Nanobody changes at the surface of Sulfitobacter toxin CcdB

A valine in a loop near the N-terminus of the toxin CcdB from Sulfitobacter marked this binding site, nestling against the framework of a 113-residue nanobody. All structures and outcomes described here came from computation, and none was measured in an experiment.

Target sequence: MSKYNLHPTQVEGEYLLDVQTDLLDVQSTRMMVPVLPQAAVPNAVRSLHPAFDMDGKMFVMATHLMGAVPKAALRPPIRNFAEHGDQITRALDFLFQGY

Starting nanobody: EVQLVESGGGVVQPGGSLRLSCVASRISIRGKVIAWYRQTPGNQRDWLATITSDGATGYADSVKGRFTVSRDNAKNTVYLQMNSLRPEDTALYYCRDLRTPYWGQGTLVTVSS

Predicted structure:
């Protein structure tokens, strides 16, 4: 599994973003953050919920909904968000540190 | 583990109304973000509405203005009030705690003349 992979789910327009380092890939789960349509996350906080344009639609990283997902339950990834790595890391820091 | 049960589905005429319930058992909905979805045969599930722990709401464009999500923490229940129903609203309706991958059995809404 690769950090920043974006995995589709059984819900149209909902994805799971892998935020776990590949150096810690020894367990049966990966730490994931839901990526949801912007309207599905009302009262988004800019520092916590970075937004991404995917094919003309706006999605947000629902950082506060982070959780472990079994590797066996993941569908194949459709893209990798490494280009957004600074935004993603900043959101995780905000979640845990409260900058 | 699935702790949310959908109910309130049925058959209604176009233009009618229904209120769906999403009832939690064994756990509290306080602090949880709950969303409603629907699914037609052969398609993925579609997000419809979200209600946050503090009562903020969001809606998909297809239902905005017709559907209202609300919560009653004392009754451990989230509601979906559906007004001005159309035949295209016919589907199996689900609620889910956004932090979990678990789905209930859903409640069937049929809108037909």
């Amino acid at each position: 599994m690769s950090k920043y992979n974006l995995h589709p789910t059984q819900v149209e327009g909902e994805y799971l973003l892998d935020v776990q380092t590949d150096l810690l890939d020894v367990q049966s789960t990966r730490m994931m953050v839901p990526v949801l349509p912007q309207a599905a996350v009302p009262n988004a906080v800019r520092s916590l919920h970075p937004a991404f344009d995917m094919d003309g639609k706006m999605f947000v990283m629902a950082t506060h909904l982070m959780g472990a997902v079994p590797k066996a339950a993941l569908r194949p990834p459709i893209r990798n968000f490494a280009e957004h790595g600074d935004q993603i890391t900043r959101a995780l820091d905000f979640l845990f540190q409260g900058y | 583990e699935v702790q949310l049960v959908e109910s309130g589905g049925g058959v209604v005429q176009p233009g009618g109304s229904l209120r769906l319930s999403c009832v939690a058992s064994r756990i509290s909905i306080r602090g949880k973000v709950i969303a409603w979805y629907r699914q037609t045969p052969g398609n993925q599930r579609d997000w419809l509405a979200t209600i946050t722990s503090d009562g903020a709401t969001g809606y998909a464009d297809s239902v905005k203005g017709r559907f209202t999500v609300s919560r009653d923490n004392a009754k451990n229940t989230v509601y979906l009030q559906m007004n001005s129903l159309r035949p295209e609203d016919t589907a199996l309706y689900y609620c889910r705690d956004l932090r979990t991958p678990y789905w209930g059995q859903g409640t069937l809404v049929t809108v037909s003349s």

Residues were numbered sequentially along each chain, without an antibody numbering scheme. In the starting model, nanobody Tyr37, Arg45 and Trp103 surrounded that valine, target Val11. Nanobody Gln44 and Arg45 hydrogen-bonded to the target loop from Thr9 to Glu12, and Trp47 lay against target Ala39 and Ala40. CDR2 covered target Pro42, while CDR3 rested on target Leu65 and formed a salt bridge from its Arg96 to target Glu14. Every change was made in the nanobody, and each mutant was built on the running best and compared with it.

1. Changing glycine 58 to aspartate and leucine 98 to arginine was predicted to be very harmful. Gly58 in CDR2 had grazed target Ala39 and Pro42, and Leu98 in CDR3 had rested on target Leu65. The mutant had no reliable binding pose. Both changes brought charge to nonpolar surfaces, so either could have been responsible.

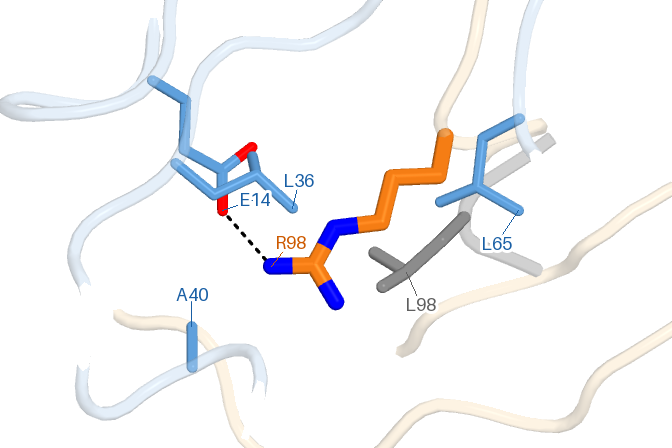
Leucine 98 to arginine near target Glu14, Leu36, Ala40 and Leu65, with the old side chain gray, the new one orange and target residues blue. These views use one predicted model apiece and draw its polar contacts as dashes; the text follows the consensus of the predictions, so the two can differ.

2. With tyrosine 59 to lysine and arginine 96 to glutamine, predicted affinity fell sharply. Tyr59 in CDR2 had only brushed target Ala39, whereas Arg96 had paired with target Glu14. No dependable complex emerged. Losing the charge pair seemed the likelier cause, though this mutant could not separate the changes.

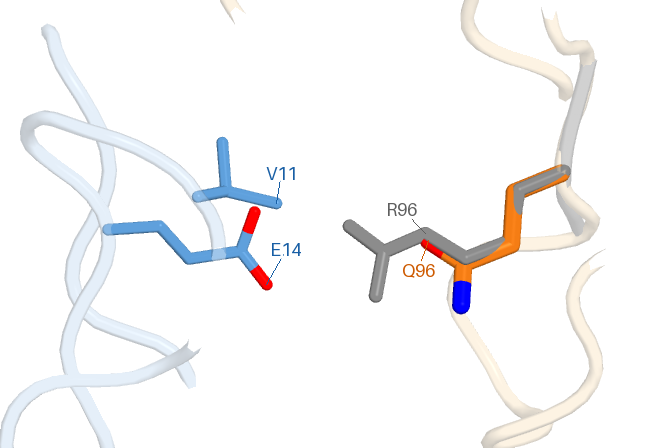
Arginine 96 to glutamine, overlaid on the earlier pose, with target Val11 and Glu14.

3. The calculation strongly disfavored arginine 96 to leucine combined with arginine 99 to phenylalanine. Leucine could not replace the salt bridge to target Glu14, and phenylalanine put a rigid ring where the flexible Arg99 of CDR3 had leaned on target Leu65. The pose became too uncertain for new contacts to be read.

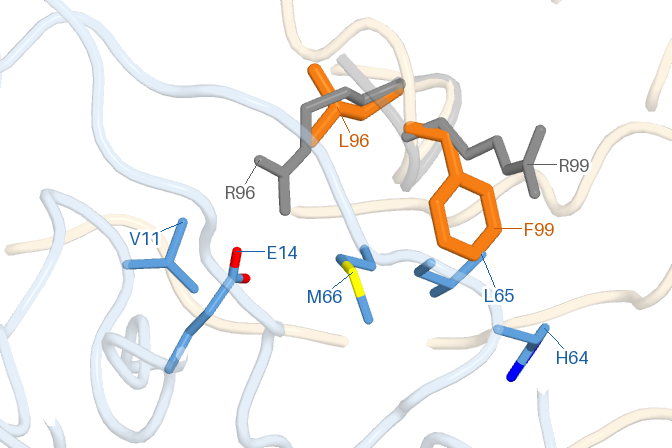
Arginine 96 to leucine and arginine 99 to phenylalanine, overlaid on the earlier pose, with target Glu14, His64 and Leu65.

4. Alanine 56 to serine, in CDR2, was predicted to be harmless but no real help. Serine sat against target Pro42 as alanine had, and nearby nanobody Thr52 picked up a contact with target Asn43. The small hydroxyl apparently fitted without adding much, and the starting design remained the running best.

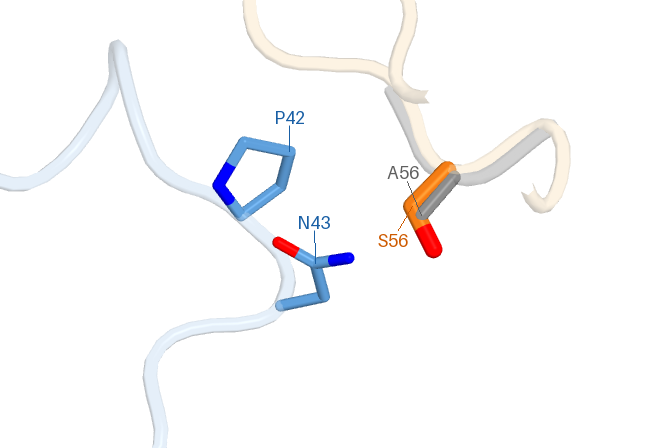
Alanine 56 to serine beside target Pro42 and Asn43.

5. Arginine 96 to glutamine, this time alone, produced a large predicted loss. The salt bridge to target Glu14 was no longer possible, and the model found no convincing pose. Glutamine can donate hydrogen bonds but is shorter and uncharged, which suggested that the site needed arginine's charge, its reach or both. This change was enough to account for mutant 2.

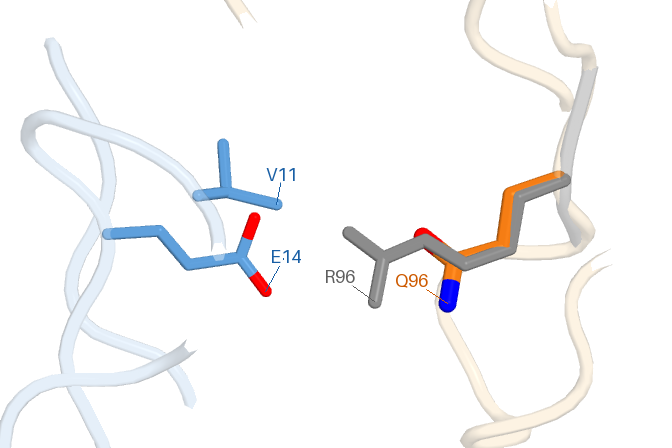
Arginine 96 to glutamine, placed on the earlier pose, with target Val11 and Glu14.

6. The modelled interaction became much weaker with alanine 56 to phenylalanine and glycine 58 to arginine. Both original residues were tiny and lay close to target Pro42, with Gly58 also near target Ala39. The mutant could not be placed with confidence, perhaps because this face of CDR2 had too little room for the larger side chains.

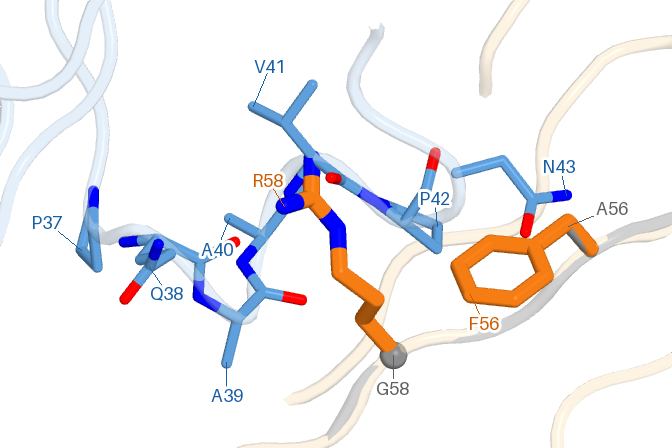
Alanine 56 to phenylalanine and glycine 58 to arginine, overlaid on the earlier pose, with target Ala39, Ala40, Pro42 and Asn43.

7. Glycine 58 to proline together with arginine 99 to phenylalanine was heavily disfavored by the calculation, which gave no trustworthy pose. Proline could have distorted the CDR2 backbone near target Ala39 and Pro42, and the ring at 99 could have crowded target Leu65. Neither change was tested alone.

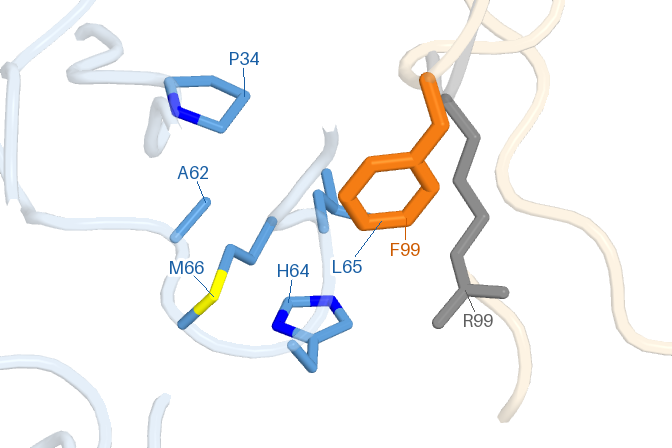
Arginine 99 to phenylalanine, overlaid on the earlier pose, with target Pro34, His64, Leu65 and Met66.

8. Predicted affinity rose when arginine 99 was changed to alanine. Arginine had lain against target Leu65, and alanine only skimmed it, so added contact did not explain the gain. Removing a long, charged side chain from a nonpolar neighbor may have saved the cost of ordering it and stripping away its water. This mutant became the running best.

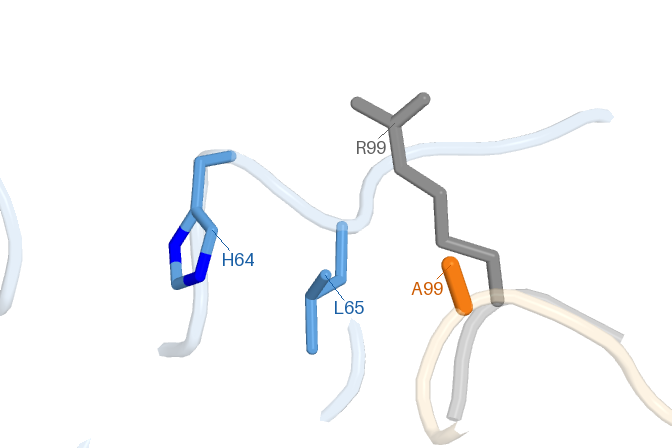
Arginine 99 to alanine beside target His64 and Leu65.

9. Alanine 56 to serine with proline 101 to isoleucine gave a predicted gain. Ser56 kept the contact with target Pro42 and hydrogen-bonded to target Asn43. In CDR3, Pro101 had made no lasting contact, but isoleucine reached target Val69, a natural hydrophobic partner. The neutral result of mutant 4 pointed toward isoleucine, although it was never tested alone. Both changes joined Ala99 in the running best.

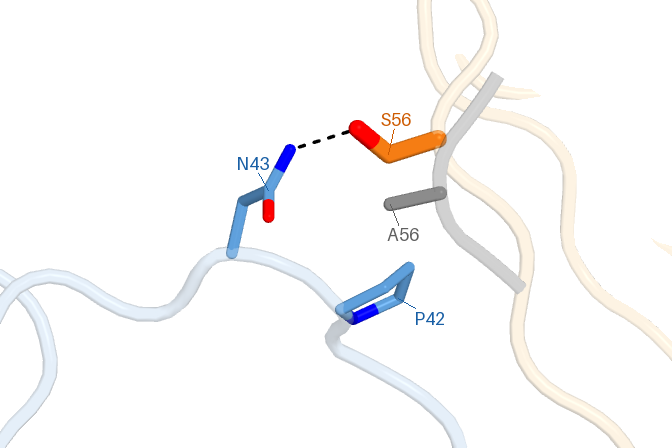
Alanine 56 to serine with target Pro42 and Asn43.

10. Glycine 58 to tyrosine was predicted to be severely harmful. Glycine had made only glancing contact with target Ala39 and Pro42, yet replacing it left no credible pose. A light contact evidently need not mean spare room: the position may have required minimal bulk or glycine's backbone freedom, consistent with the mutants carrying aspartate, arginine or proline there.

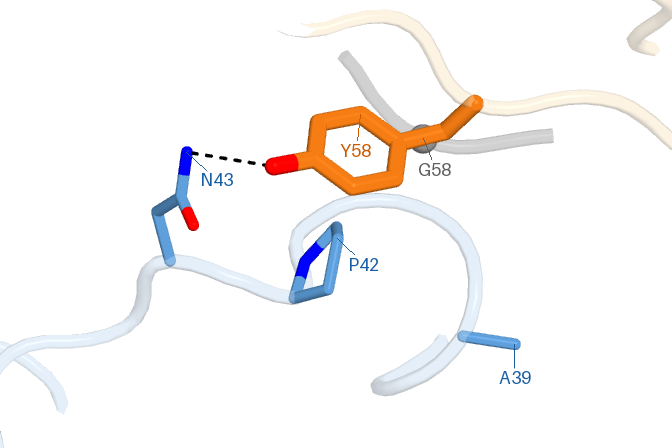
Glycine 58 to tyrosine near target Ala39, Pro42 and Asn43.

11. Valine 33 to arginine and isoleucine 101 to tryptophan brought a large predicted loss. Val33 in CDR1 had just brushed target His64 and Leu65, while arginine lay against His64 and hydrogen-bonded to it. Tryptophan extended the contact with target Val69 to Leu16 and Pro34, and nanobody Gln44 gained packing against target Gln10 and Val11. However, nanobody Ser56 lost its packing on target Pro42, and Leu98 came off target Leu65. The added bulk may have shifted the nanobody out of its fit.

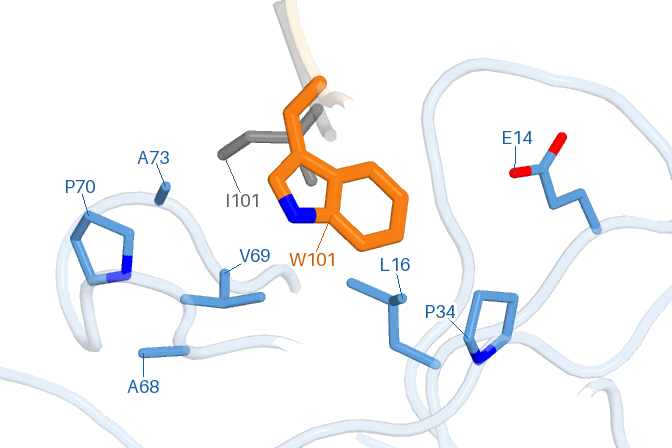
Isoleucine 101 to tryptophan among target Leu16, Pro34, Val69 and Pro70.

12. Predicted affinity dropped steeply with arginine 96 to methionine and isoleucine 101 to leucine, and the pose was unreliable. Leucine was a conservative replacement beside target Val69. Methionine, though long and flexible, offered no charge to target Glu14, making it the likelier culprit in light of mutant 5.

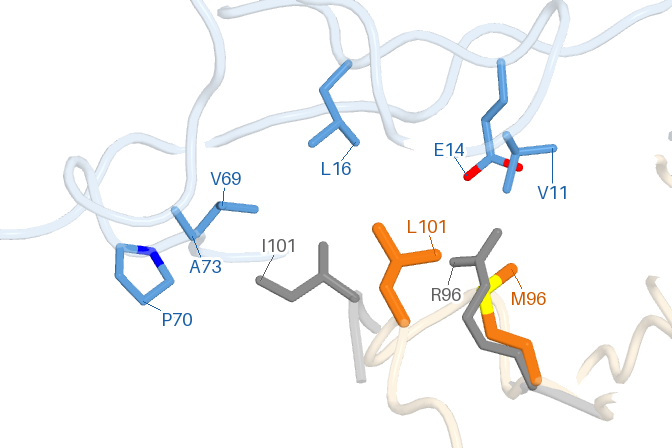
Arginine 96 to methionine and isoleucine 101 to leucine, overlaid on the earlier pose, with target Glu14, Leu16 and Val69.

13. Leucine 98 to phenylalanine weakened the modelled interaction. The ring kept target Leu65 and reached target Leu36, and nanobody Thr52 met target Asn43. Elsewhere, nanobody Thr50 left target Pro42, Ser56 lost its hydrogen bond to target Asn43, and Ile101 left target Val69. The ring suited its hydrophobic neighbors but may have acted as a wedge.

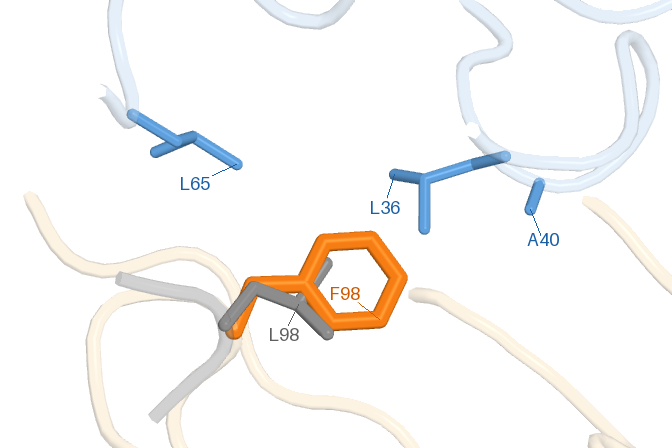
Leucine 98 to phenylalanine near target Leu36, Ala40 and Leu65.

14. Aspartate 54 to tyrosine left predicted affinity about where it was. This CDR2 aspartate had only grazed target Asn43, and tyrosine made no consistent contact. The position probably faced mostly solvent, where charge and size mattered little. The change was not kept.

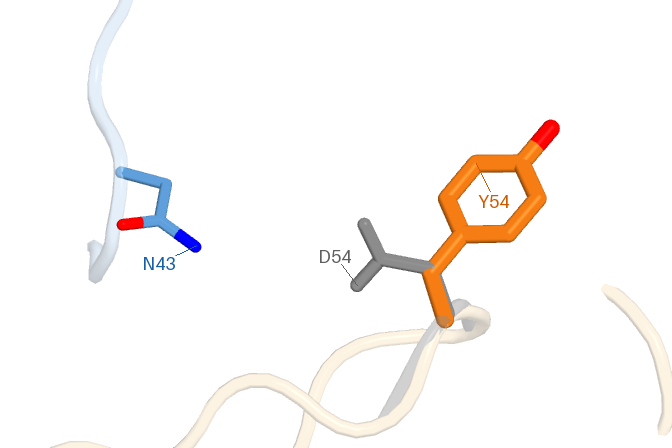
Aspartate 54 to tyrosine near target Asn43.

15. The calculation disfavored leucine 98 to tyrosine. Like phenylalanine, tyrosine added target Leu36 to the existing contact with Leu65, while nanobody Thr50 lost its packing on target Pro42. The similar results suggested that the size of the ring mattered more than its hydroxyl.

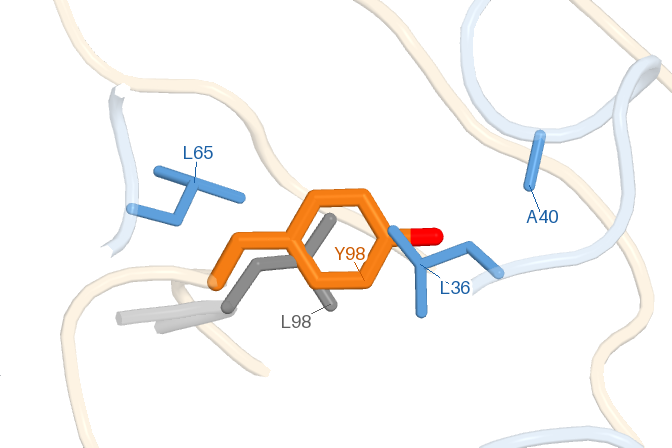
Leucine 98 to tyrosine near target Leu36, Ala40 and Leu65.

16. Threonine 50 to leucine with alanine 99 to tyrosine made the modelled interaction far weaker, leaving no well-defined pose. Thr50 in CDR2 had hydrogen-bonded to the backbone of target Ala40 and touched Pro42, and leucine lacked the hydroxyl for that bond. Ala99 had by then settled against target Leu65, where a ring may not have fitted. The blame could not be divided.

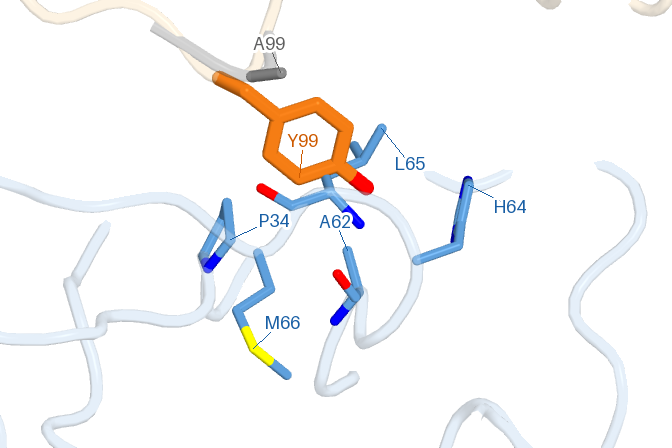
Alanine 99 to tyrosine, overlaid on the earlier pose, with target Pro34, His64, Leu65 and Met66.

17. For threonine 52 to asparagine and glycine 58 to aspartate, the predicted loss was large and the pose doubtful. Thr52 in CDR2 had rested on target Pro42, and Gly58 had skimmed Ala39 and Pro42. Both replacements made this nonpolar contact more polar. Mutant 10 suggested that losing the glycine might have sufficed.

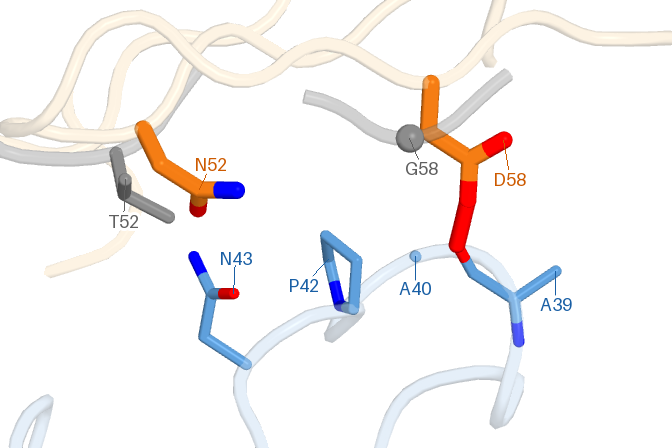
Threonine 52 to asparagine and glycine 58 to aspartate near target Ala39, Ala40, Pro42 and Asn43.

18. Serine 56 to aspartate made little difference to the modelled interaction. Aspartate retained the contact with target Pro42 and the hydrogen bond to Asn43, and also packed against Asn43. The position seemed to accept small side chains of varied polarity. The running best kept serine.

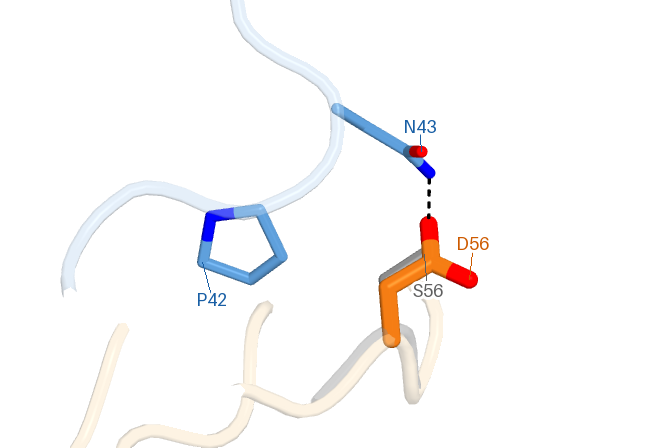
Serine 56 to aspartate beside target Pro42 and Asn43.

19. Serine 53 to proline with leucine 98 to glycine was predicted to be helpful. Neither residue at 53 held a contact with the target, and Gly98 only skimmed target Pro34 and Leu65, where leucine had packed on Leu65. Nanobody Thr52 gained target Asn43, but Thr50 lost its contacts with target Ala40 and Pro42, and Ser56 lost its hydrogen bond. The contacts did not explain the gain. Proline may have stiffened CDR2, or glycine may have eased crowding in CDR3. Both changes were carried forward.

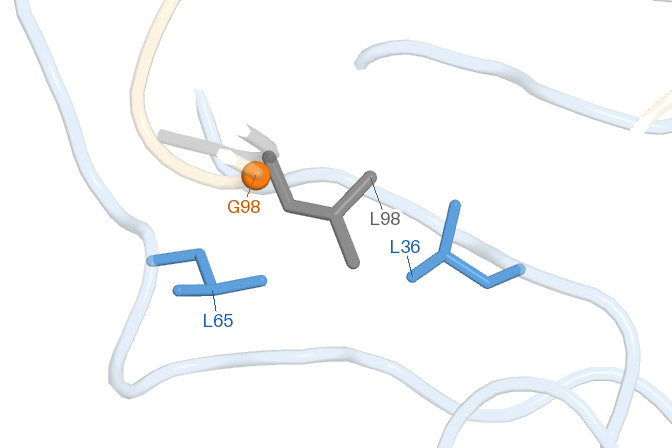
Leucine 98 to glycine near target Leu36 and Leu65.

Mutant 19 was the best design overall, with a confidently modelled interface and a predicted affinity far above that of the starting nanobody. It carried serine 53 to proline, alanine 56 to serine, leucine 98 to glycine, arginine 99 to alanine and proline 101 to isoleucine.

Final nanobody: EVQLVESGGGVVQPGGSLRLSCVASRISIRGKVIAWYRQTPGNQRDWLATITPDGSTGYADSVKGRFTVSRDNAKNTVYLQMNSLRPEDTALYYCRDGATIYWGQGTLVTVSS

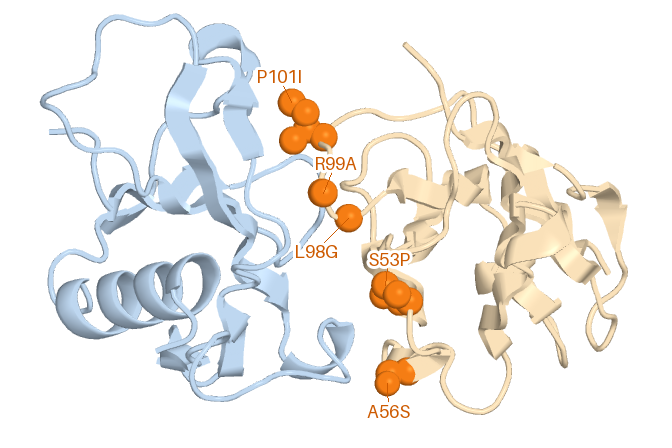
The whole final complex, with the target pale blue, the nanobody pale orange and the side chains that differ from the start shown as orange spheres.

The predictions favored keeping nanobody Arg96 opposite target Glu14, since every mutant with a neutral residue there lost its pose. The framework contacts persisted but were never tested by a change: Tyr37, Arg45 and Trp103 around target Val11, Gln44 and Arg45 hydrogen-bonding to that loop's backbone, and Trp47 on target Ala39 and Ala40.

Near target Leu65, the calculation favored small residues: alanine at nanobody position 99 and, alongside Pro53, glycine at 98. Beside target Val69, it favored a medium-sized hydrophobic residue, isoleucine at 101, though this too arrived with another change. Over target Pro42 and Asn43, the favored CDR2 was compact, with Thr52, a small residue at 56 and glycine at 58. The hydrogen bonds from Thr50 and Ser56 were absent from the best design.

The predictions argued against removing the charge at 96, replacing Gly58, or putting aromatic rings at 98. Rings at 56, 99 and 101 also appeared only in poorly scoring mutants, although always with a second change. Overall, the models favored a close fit of modest side chains around the salt bridge over bulky ones that touched more of the target.